The antibody in this study covered a patch of its target where a loop near the N-terminus lay alongside a short helix and the strand that followed it. The surface mixed exposed backbone, hydrophobic side chains and charged groups. The target was a bacterial KARI N-terminal Rossmann domain-containing protein, possibly just one domain of it, and the binder was an antibody Fv. All structures and outcomes here were computed, so any effect on binding is a prediction and was never measured.

Target sequence: MESSSSSLQVPEYLLGKRVAILGYSRAGQEYAKLLREKEISVVIGLRPVDDSWAKAEDDGFTVKTLWEAVESASIIQVW

Starting heavy and light chains: VH: QVQLQQSDAELVKPGASVKISCKASGYTLFGFAMHWVKQKPEQGLEWIGYIVTLIDMKKYNEKFKGKATLTADKSSSTAYMQLNSLTSEDSAVYFCKMKGLDYWGQGTTLTVSS VL: DIVMTQSQKFMSTSLGNRVSVTCKASQNIDNAVAWFQQKPGQSPKTLIYSAKYRQSGVPDRFTGSGSGTDFTLTINNVQSEDLAEYFCQQELKSPFTFGGGTKLEIK

The predicted pose of the binder on its target:
Amino acid sequence: MESSSSSLQVPEYLLGKRVAILGYSRAGQEYAKLLREKEISVVIGLRPVDDSWAKAEDDGFTVKTLWEAVESASIIQVW
Amino acid sequence: QVQLQQSDAELVKPGASVKISCKASGYTLFGFAMHWVKQKPEQGLEWIGYIVTLIDMKKYNEKFKGKATLTADKSSSTAYMQLNSLTSEDSAVYFCKMKGLDYWGQGTTLTVSS
Amino acid sequence: DIVMTQSQKFMSTSLGNRVSVTCKASQNIDNAVAWFQQKPGQSPKTLIYSAKYRQSGVPDRFTGSGSGTDFTLTINNVQSEDLAEYFCQQELKSPFTFGGGTKLEIK
């Protein structure tokens, strides 16, 4: 069984930066939680009508519209 | 290592348009915003706008709306800035910068003269 | 627009000294400030992002500090290659404005 730390490494250039994750798919949820665990700032970017808005807030993430998330972030990822 | 290579210096007449390119090598434009910055002697640095090709988003400084148009080509990892209706006030060095990785292009000097 | 003010336009120092370049934001920008070095005839080079984090390859004699509205770039043990202009930029919200720059001269 592989070590979880060796299979999901956070690139060093993310240290001290804000990551915008656009969408809240299962893979995106896992990556967002990993980034938060590594103390990297995360914002979730969604459309206001997206069903996953409430789930992302319930998971403890800051959720913003796509425009707001992109503008506040150093790096933008879609999962 | 990421490198941003900008197009060569331009000498143009007032009223013309120019299109400056910024090619990323060693990495893609994909999940990063490409920013454009103007530098004039004695006026410092001005932010022009950004483009995020991944989601086809653009934002402009109000000062440059109508002056600058940002585009990108994902397949060649190249971002472009077109400047229209050129005047002597547009003479400057223009930089691209990939936010997030925080690399700068070498600059493109634009000279607008009659 | 958020105004970034670098009150010292010129500074002069000697090799080995410590200098501090300051930058003040017109409103709270949390830690959303970057510092750049620009040598004559060159493009800017990122030194510090998010107020205190060093860009890869930047010597540890460059440090950033501050939060809110008052930010400082400190250069310890100044070297001859540090002859440059230093700019801050706020990265909180557009338009992403720059400070006016501080030119460092080394005697």

Residues are numbered sequentially along each chain, without an antibody numbering scheme. Binder residues are marked heavy-chain or light-chain, and all others belong to the target.

In the starting model, heavy-chain CDR-H1 and CDR-H2 lay against the strand residues L22, I75 and I76 and the helix residues W67 and V70. Heavy-chain K59 and light-chain S94 both engaged E71 in that helix. CDR-H3 and the light-chain residues in and around CDR-L2 met the loop from Y13 to K17. This design served as the current lead at the outset, and each candidate was built from, and compared with, the lead of its time.

The first candidate combined heavy-chain K58I in CDR-H2 with light-chain K93R in CDR-L3, and it ranked level with the current lead. Heavy-chain position 58 only grazed W67, whether it held lysine or isoleucine. Light-chain position 93 kept its positive charge and its marginal contact with E71. Both sites seemed too peripheral for these changes to register, and neither mutation was kept.

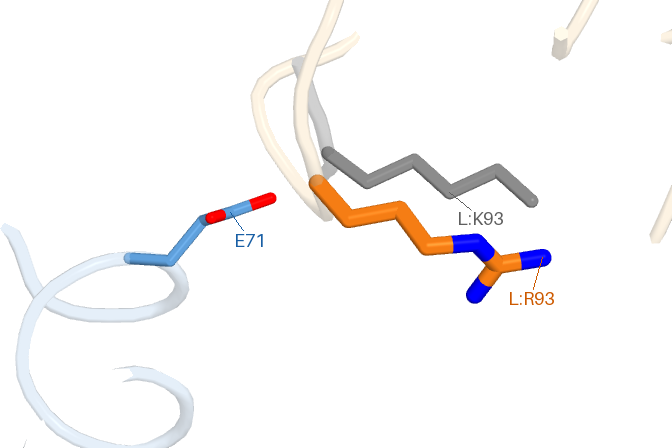
Light-chain K93R is shown with target E71, with the old side chain in gray, the new one in orange and the target in blue, as in all the close-ups. These views use one predicted model apiece and draw its polar contacts as dashes; the description keeps to bonds found in a majority of the models.

Heavy-chain L54A in CDR-H2, together with light-chain Y49I in the framework, ranked lower. Heavy-chain L54 had rested against V78, while light-chain Y49 had lain over G16 and K17 and hydrogen-bonded to the backbone of L15. Alanine has little reach, and isoleucine has neither a flat ring nor a hydroxyl, so either change could have removed support. The mutant could not be placed reliably on the target, which left its contacts unknown. The lead stayed as it was.

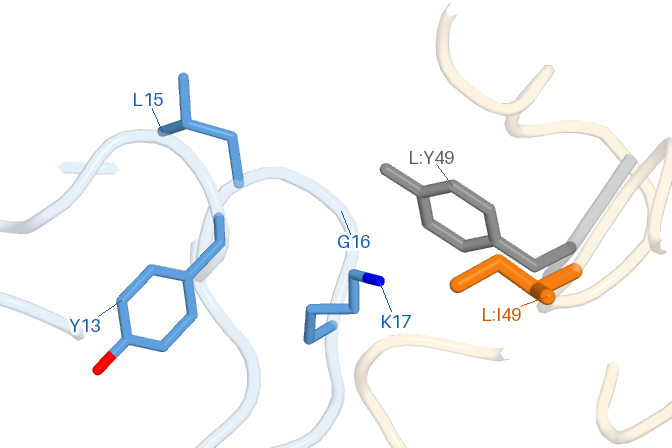
Light-chain Y49I is shown with target Y13, L15, G16 and K17.

With light-chain D30E and A32L, both in CDR-L1, the modelled interface improved. Neither original residue had made a lasting contact. Glutamate, one methylene longer than aspartate, now formed a salt bridge with the strand residue R18, and the leucine brushed R18 and S72. Extra reach toward a positive charge was a plausible explanation, although the two mutations were never tested apart. This candidate became the current lead.

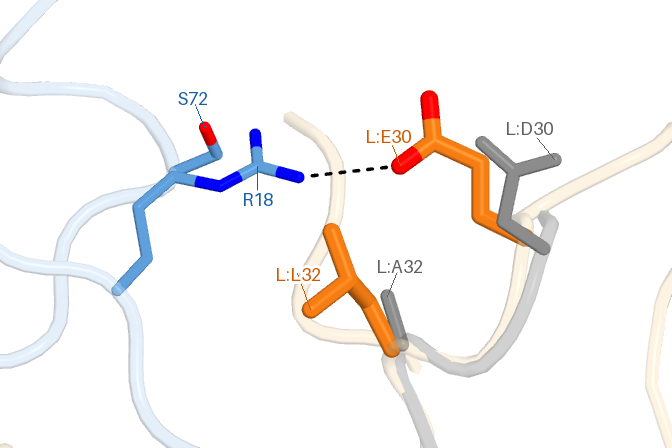
Light-chain D30E and A32L are shown with target R18 and S72.

The next candidate carried heavy-chain F32R in CDR-H1 and heavy-chain L101P in CDR-H3, and it ranked lower. The phenylalanine had sat against I75, which the arginine only skimmed. The leucine had leaned on Y13, whereas proline left it and made just a faint contact with K17. Hydrophobic contact thus thinned in two places, and proline may also have constrained the CDR-H3 backbone. The pair was dropped.

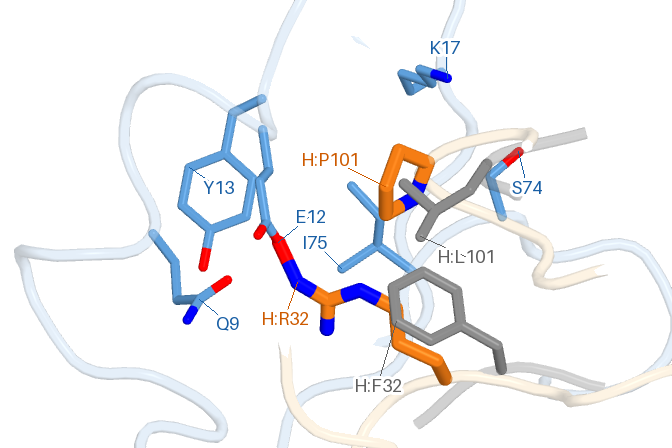
Heavy-chain F32R and L101P are shown with target Q9, E12, Y13, K17, S74 and I75.

Pairing heavy-chain G31N in CDR-H1 with light-chain Y53R in CDR-L2 made the modelled interface deteriorate sharply. The glycine had formed a backbone-to-backbone hydrogen bond with I76, but asparagine scarcely met that residue. Arginine still covered L15 and G16, though with a flexible, charged side chain in place of a ring. A new backbone hydrogen bond between heavy-chain G100 and S74 did not make up the difference. The lost bond to I76 was a reasonable suspect, but either mutation could have contributed, and both were discarded.

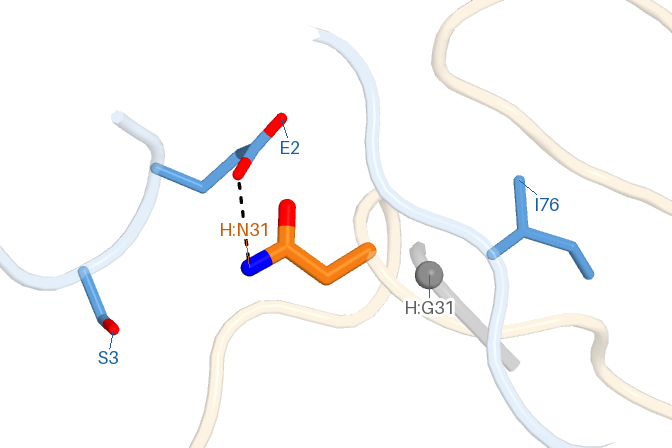
Heavy-chain G31N is shown with target E2, S3 and I76.

Heavy-chain M57F in CDR-H2 and light-chain S94I in CDR-L3 together ranked below the current lead. Phenylalanine kept the methionine's contacts with W67 and V70 and also reached L66. Isoleucine retained the backbone hydrogen bond to E71 and lay against that residue, but it could not supply the bond made by the serine hydroxyl. Heavy-chain K59 also lost its salt bridge to E71. Wider hydrophobic coverage apparently did not pay for leaving a carboxylate with fewer polar partners, and the lead was unchanged.

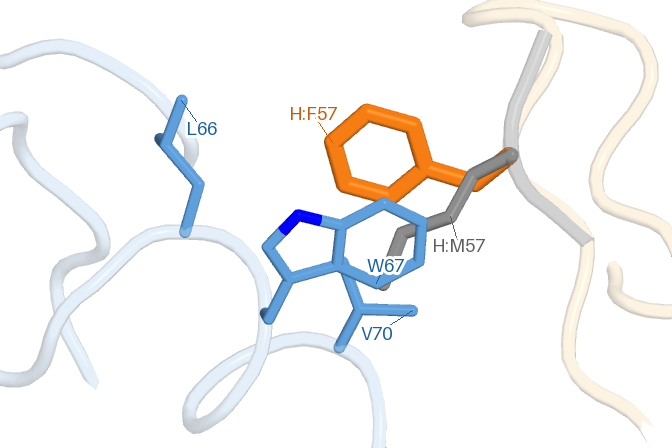
Heavy-chain M57F is shown with target L66, W67 and V70.

For heavy-chain L101I in CDR-H3 with light-chain L92P in CDR-L3, the ranking was lower. Isoleucine met Y13 as leucine had. Proline kept a slight contact with E71 but lost the one with S72, while heavy-chain K59 settled against E71. These small shifts did not explain the result, although altered branching or a stiffer loop might have mattered. Neither mutation went forward.

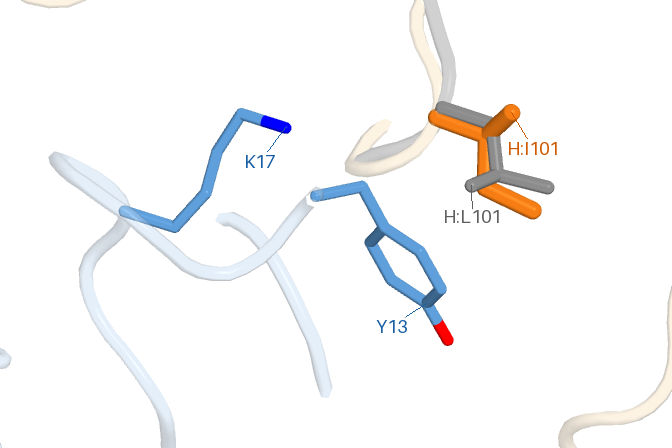
Heavy-chain L101I is shown with target Y13 and K17.

A candidate with light-chain Y53L in CDR-L2 and light-chain S94F in CDR-L3 ranked far lower. The tyrosine had covered L15 and G16, and the serine had hydrogen-bonded to E71, so separate parts of the interface were altered at once. Phenylalanine brought bulk and no hydroxyl to a polar site, and leucine removed a flat ring from the loop. No trustworthy arrangement of the complex emerged, so these remained chemical inferences. The candidate was set aside.

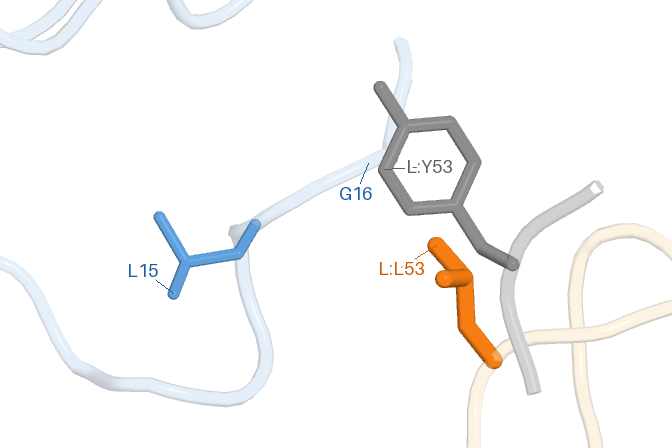
Light-chain Y53L is shown with target L15 and G16.

When heavy-chain A33V in CDR-H1 was joined by light-chain L92W in CDR-L3, the modelled interface deteriorated. Valine turned a glancing contact with I76 into a close one, and light-chain L32 came to rest against R18. However, heavy-chain F32 lost its contact with I75, and the tryptophan made no consistent contact where leucine had brushed E71 and S72. The larger side chains may have unsettled their neighbours, and they were not retained.

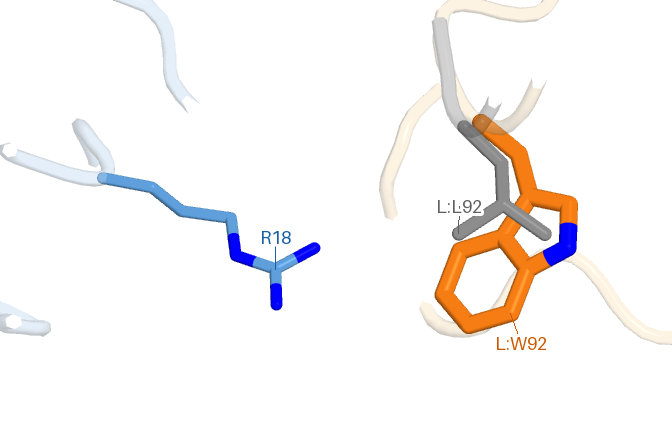
Light-chain L92W is shown with target R18.

Heavy-chain F30T and F32R, both in CDR-H1, ranked higher. Heavy-chain position 30 had no persistent contact before or after. This time the arginine lay against I75 as phenylalanine had, presumably using the hydrocarbon part of its side chain. Elsewhere, heavy-chain Y50 closed against E71, and heavy-chain K99 gained a hydrogen bond to the E71 backbone, suggesting a small reseating of the binder. Heavy-chain F32R had earlier ranked lower alongside L101P, which showed how little one pair reveals about a single mutation. Both changes entered the current lead.

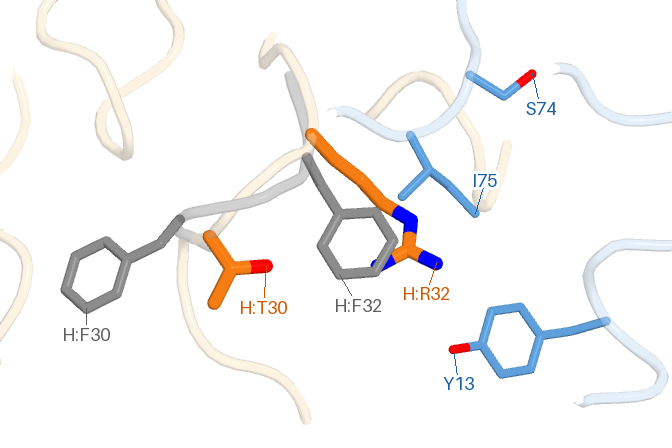
Heavy-chain F32R and F30T are shown with target Y13, S74 and I75.

Heavy-chain D102T in CDR-H3 with light-chain L92I in CDR-L3 left the ranking essentially unchanged. The aspartate's original salt bridge to K17 had already faded to a slight contact in the lead, so threonine, which stayed clear of the target, gave up little. Isoleucine brushed E71 and S72 as leucine had, though no longer K64. Heavy-chain K99 gained contact with S74, while heavy-chain R32 came close to the like charge of K17, and these effects may have offset each other. The lead was retained.

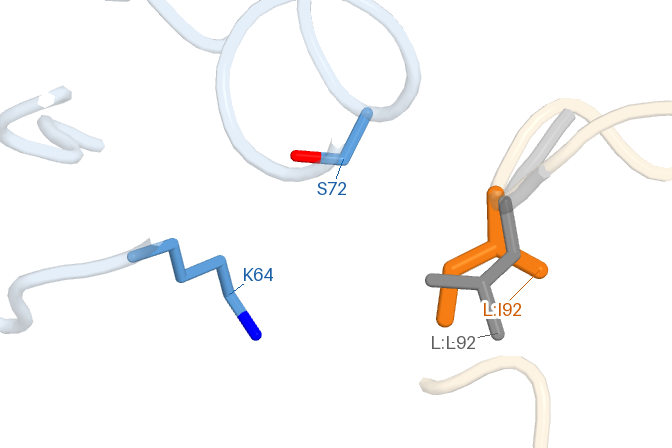
Light-chain L92I is shown with target K64 and S72.

The combination of heavy-chain G31D in CDR-H1 and light-chain L92A in CDR-L3 ranked much lower. Aspartate preserved the backbone hydrogen bond to I76, so loss of that bond could not account for both glycine replacements. A side chain there may simply have been hard to accommodate. Alanine kept only a faint contact with S72, giving up K64 and E71, and heavy-chain Y50 lost a hydrogen bond to E71. Neither mutation was adopted.

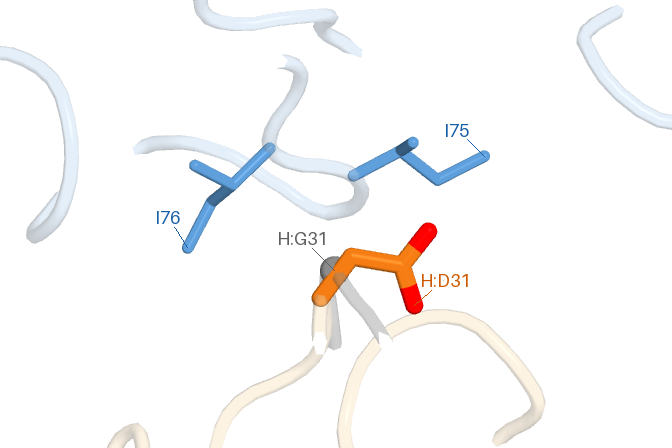
Heavy-chain G31D is shown with target I75 and I76.

Light-chain L92Y and S94N, both in CDR-L3, produced a large deterioration in the modelled interface. Tyrosine, like tryptophan before it, found no stable contact. Asparagine, though polar, lost the serine's backbone and side-chain hydrogen bonds and only grazed E71. The salt bridge from heavy-chain K59 to E71 also disappeared, while heavy-chain K99 gained contact with S74. The site seemed to need a particular size and geometry as well as polarity, and the lead stood.

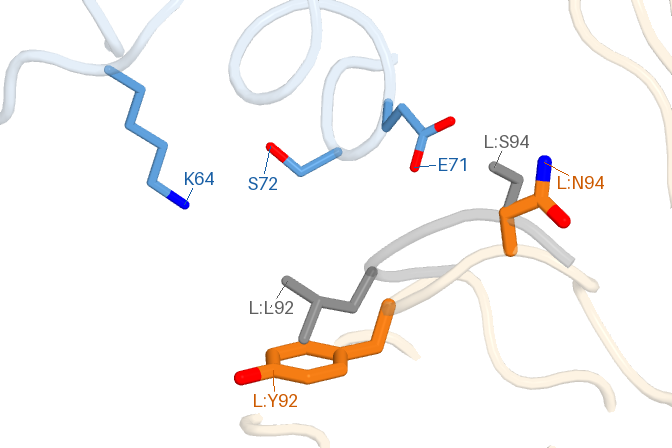
Light-chain S94N and L92Y are shown with target K64, E71 and S72.

With heavy-chain I55V in CDR-H2 and light-chain K93R in CDR-L3, the candidate ranked higher. Valine sat against L22 as isoleucine had, and arginine remained at the fringe of E71, so the contacts offered no clear explanation. Light-chain K93R had earlier been part of a neutral pair, which hinted that the smaller valine fitted better, but the partner mutation and the background had both differed. This candidate became the current lead.

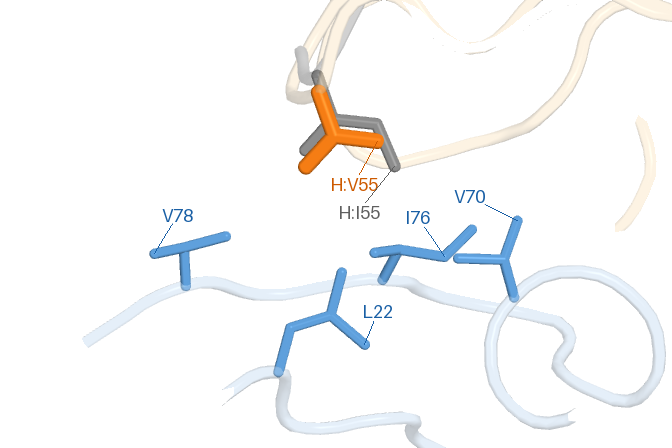
Heavy-chain I55V is shown with target L22, V70, I76 and V78.

Light-chain Y53F in CDR-L2 plus light-chain S94G in CDR-L3 ranked lower. Each mutation removed a hydroxyl. Phenylalanine stayed over G16 but lost L15, and glycine kept the backbone hydrogen bond to E71 without the side-chain one. Both contacts were therefore only partly preserved, which probably accounted for the decline, and the pair was not kept.

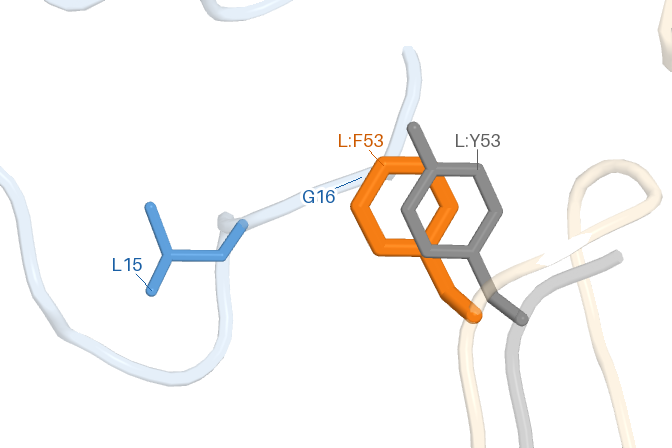
Light-chain Y53F is shown with target L15 and G16.

The best design overall carried heavy-chain F30T, F32R and I55V and light-chain D30E, A32L and K93R. It ranked far higher than the start, and its interface was predicted with confidence.

Final heavy and light chains: VH: QVQLQQSDAELVKPGASVKISCKASGYTLTGRAMHWVKQKPEQGLEWIGYIVTLVDMKKYNEKFKGKATLTADKSSSTAYMQLNSLTSEDSAVYFCKMKGLDYWGQGTTLTVSS VL: DIVMTQSQKFMSTSLGNRVSVTCKASQNIENLVAWFQQKPGQSPKTLIYSAKYRQSGVPDRFTGSGSGTDFTLTINNVQSEDLAEYFCQQELRSPFTFGGGTKLEIK

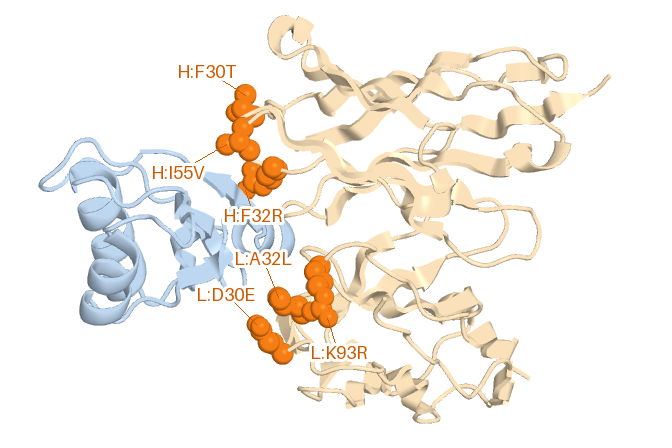
The whole final complex is shown with the target in pale blue, the binder in pale orange and the side chains that differ from the start as orange spheres.

Taken together, the predictions favored a binder that surrounded E71 with polar partners: heavy-chain Y50, K59 and K99, and a small hydroxyl-bearing residue at light-chain S94. Along the target's loop, they favored tyrosines at light-chain positions 49 and 53 over L15 to K17, supported by hydrogen bonds from light-chain S50 and heavy-chain G100. At the strand, they favored heavy-chain G31 pairing with the I76 backbone and a long side chain at heavy-chain position 32 against I75. Medium-sized hydrophobic residues at heavy-chain positions 54, 55 and 57 suited I76, L22, W67 and V70. Light-chain E30 supplied an acid long enough to bridge to both R18 and K64 in the final model, with light-chain L32 beside S72.

Candidates ranked lower whenever they replaced heavy-chain G31 or L101, or light-chain Y49, Y53 or S94. The same held for aromatic rings, proline or alanine at light-chain position 92, where isoleucine appeared tolerated. Because every mutation came with a partner, these were trends and not isolated effects. Above all, the predictions favored keeping the polar network around E71 and avoiding added bulk at its expense.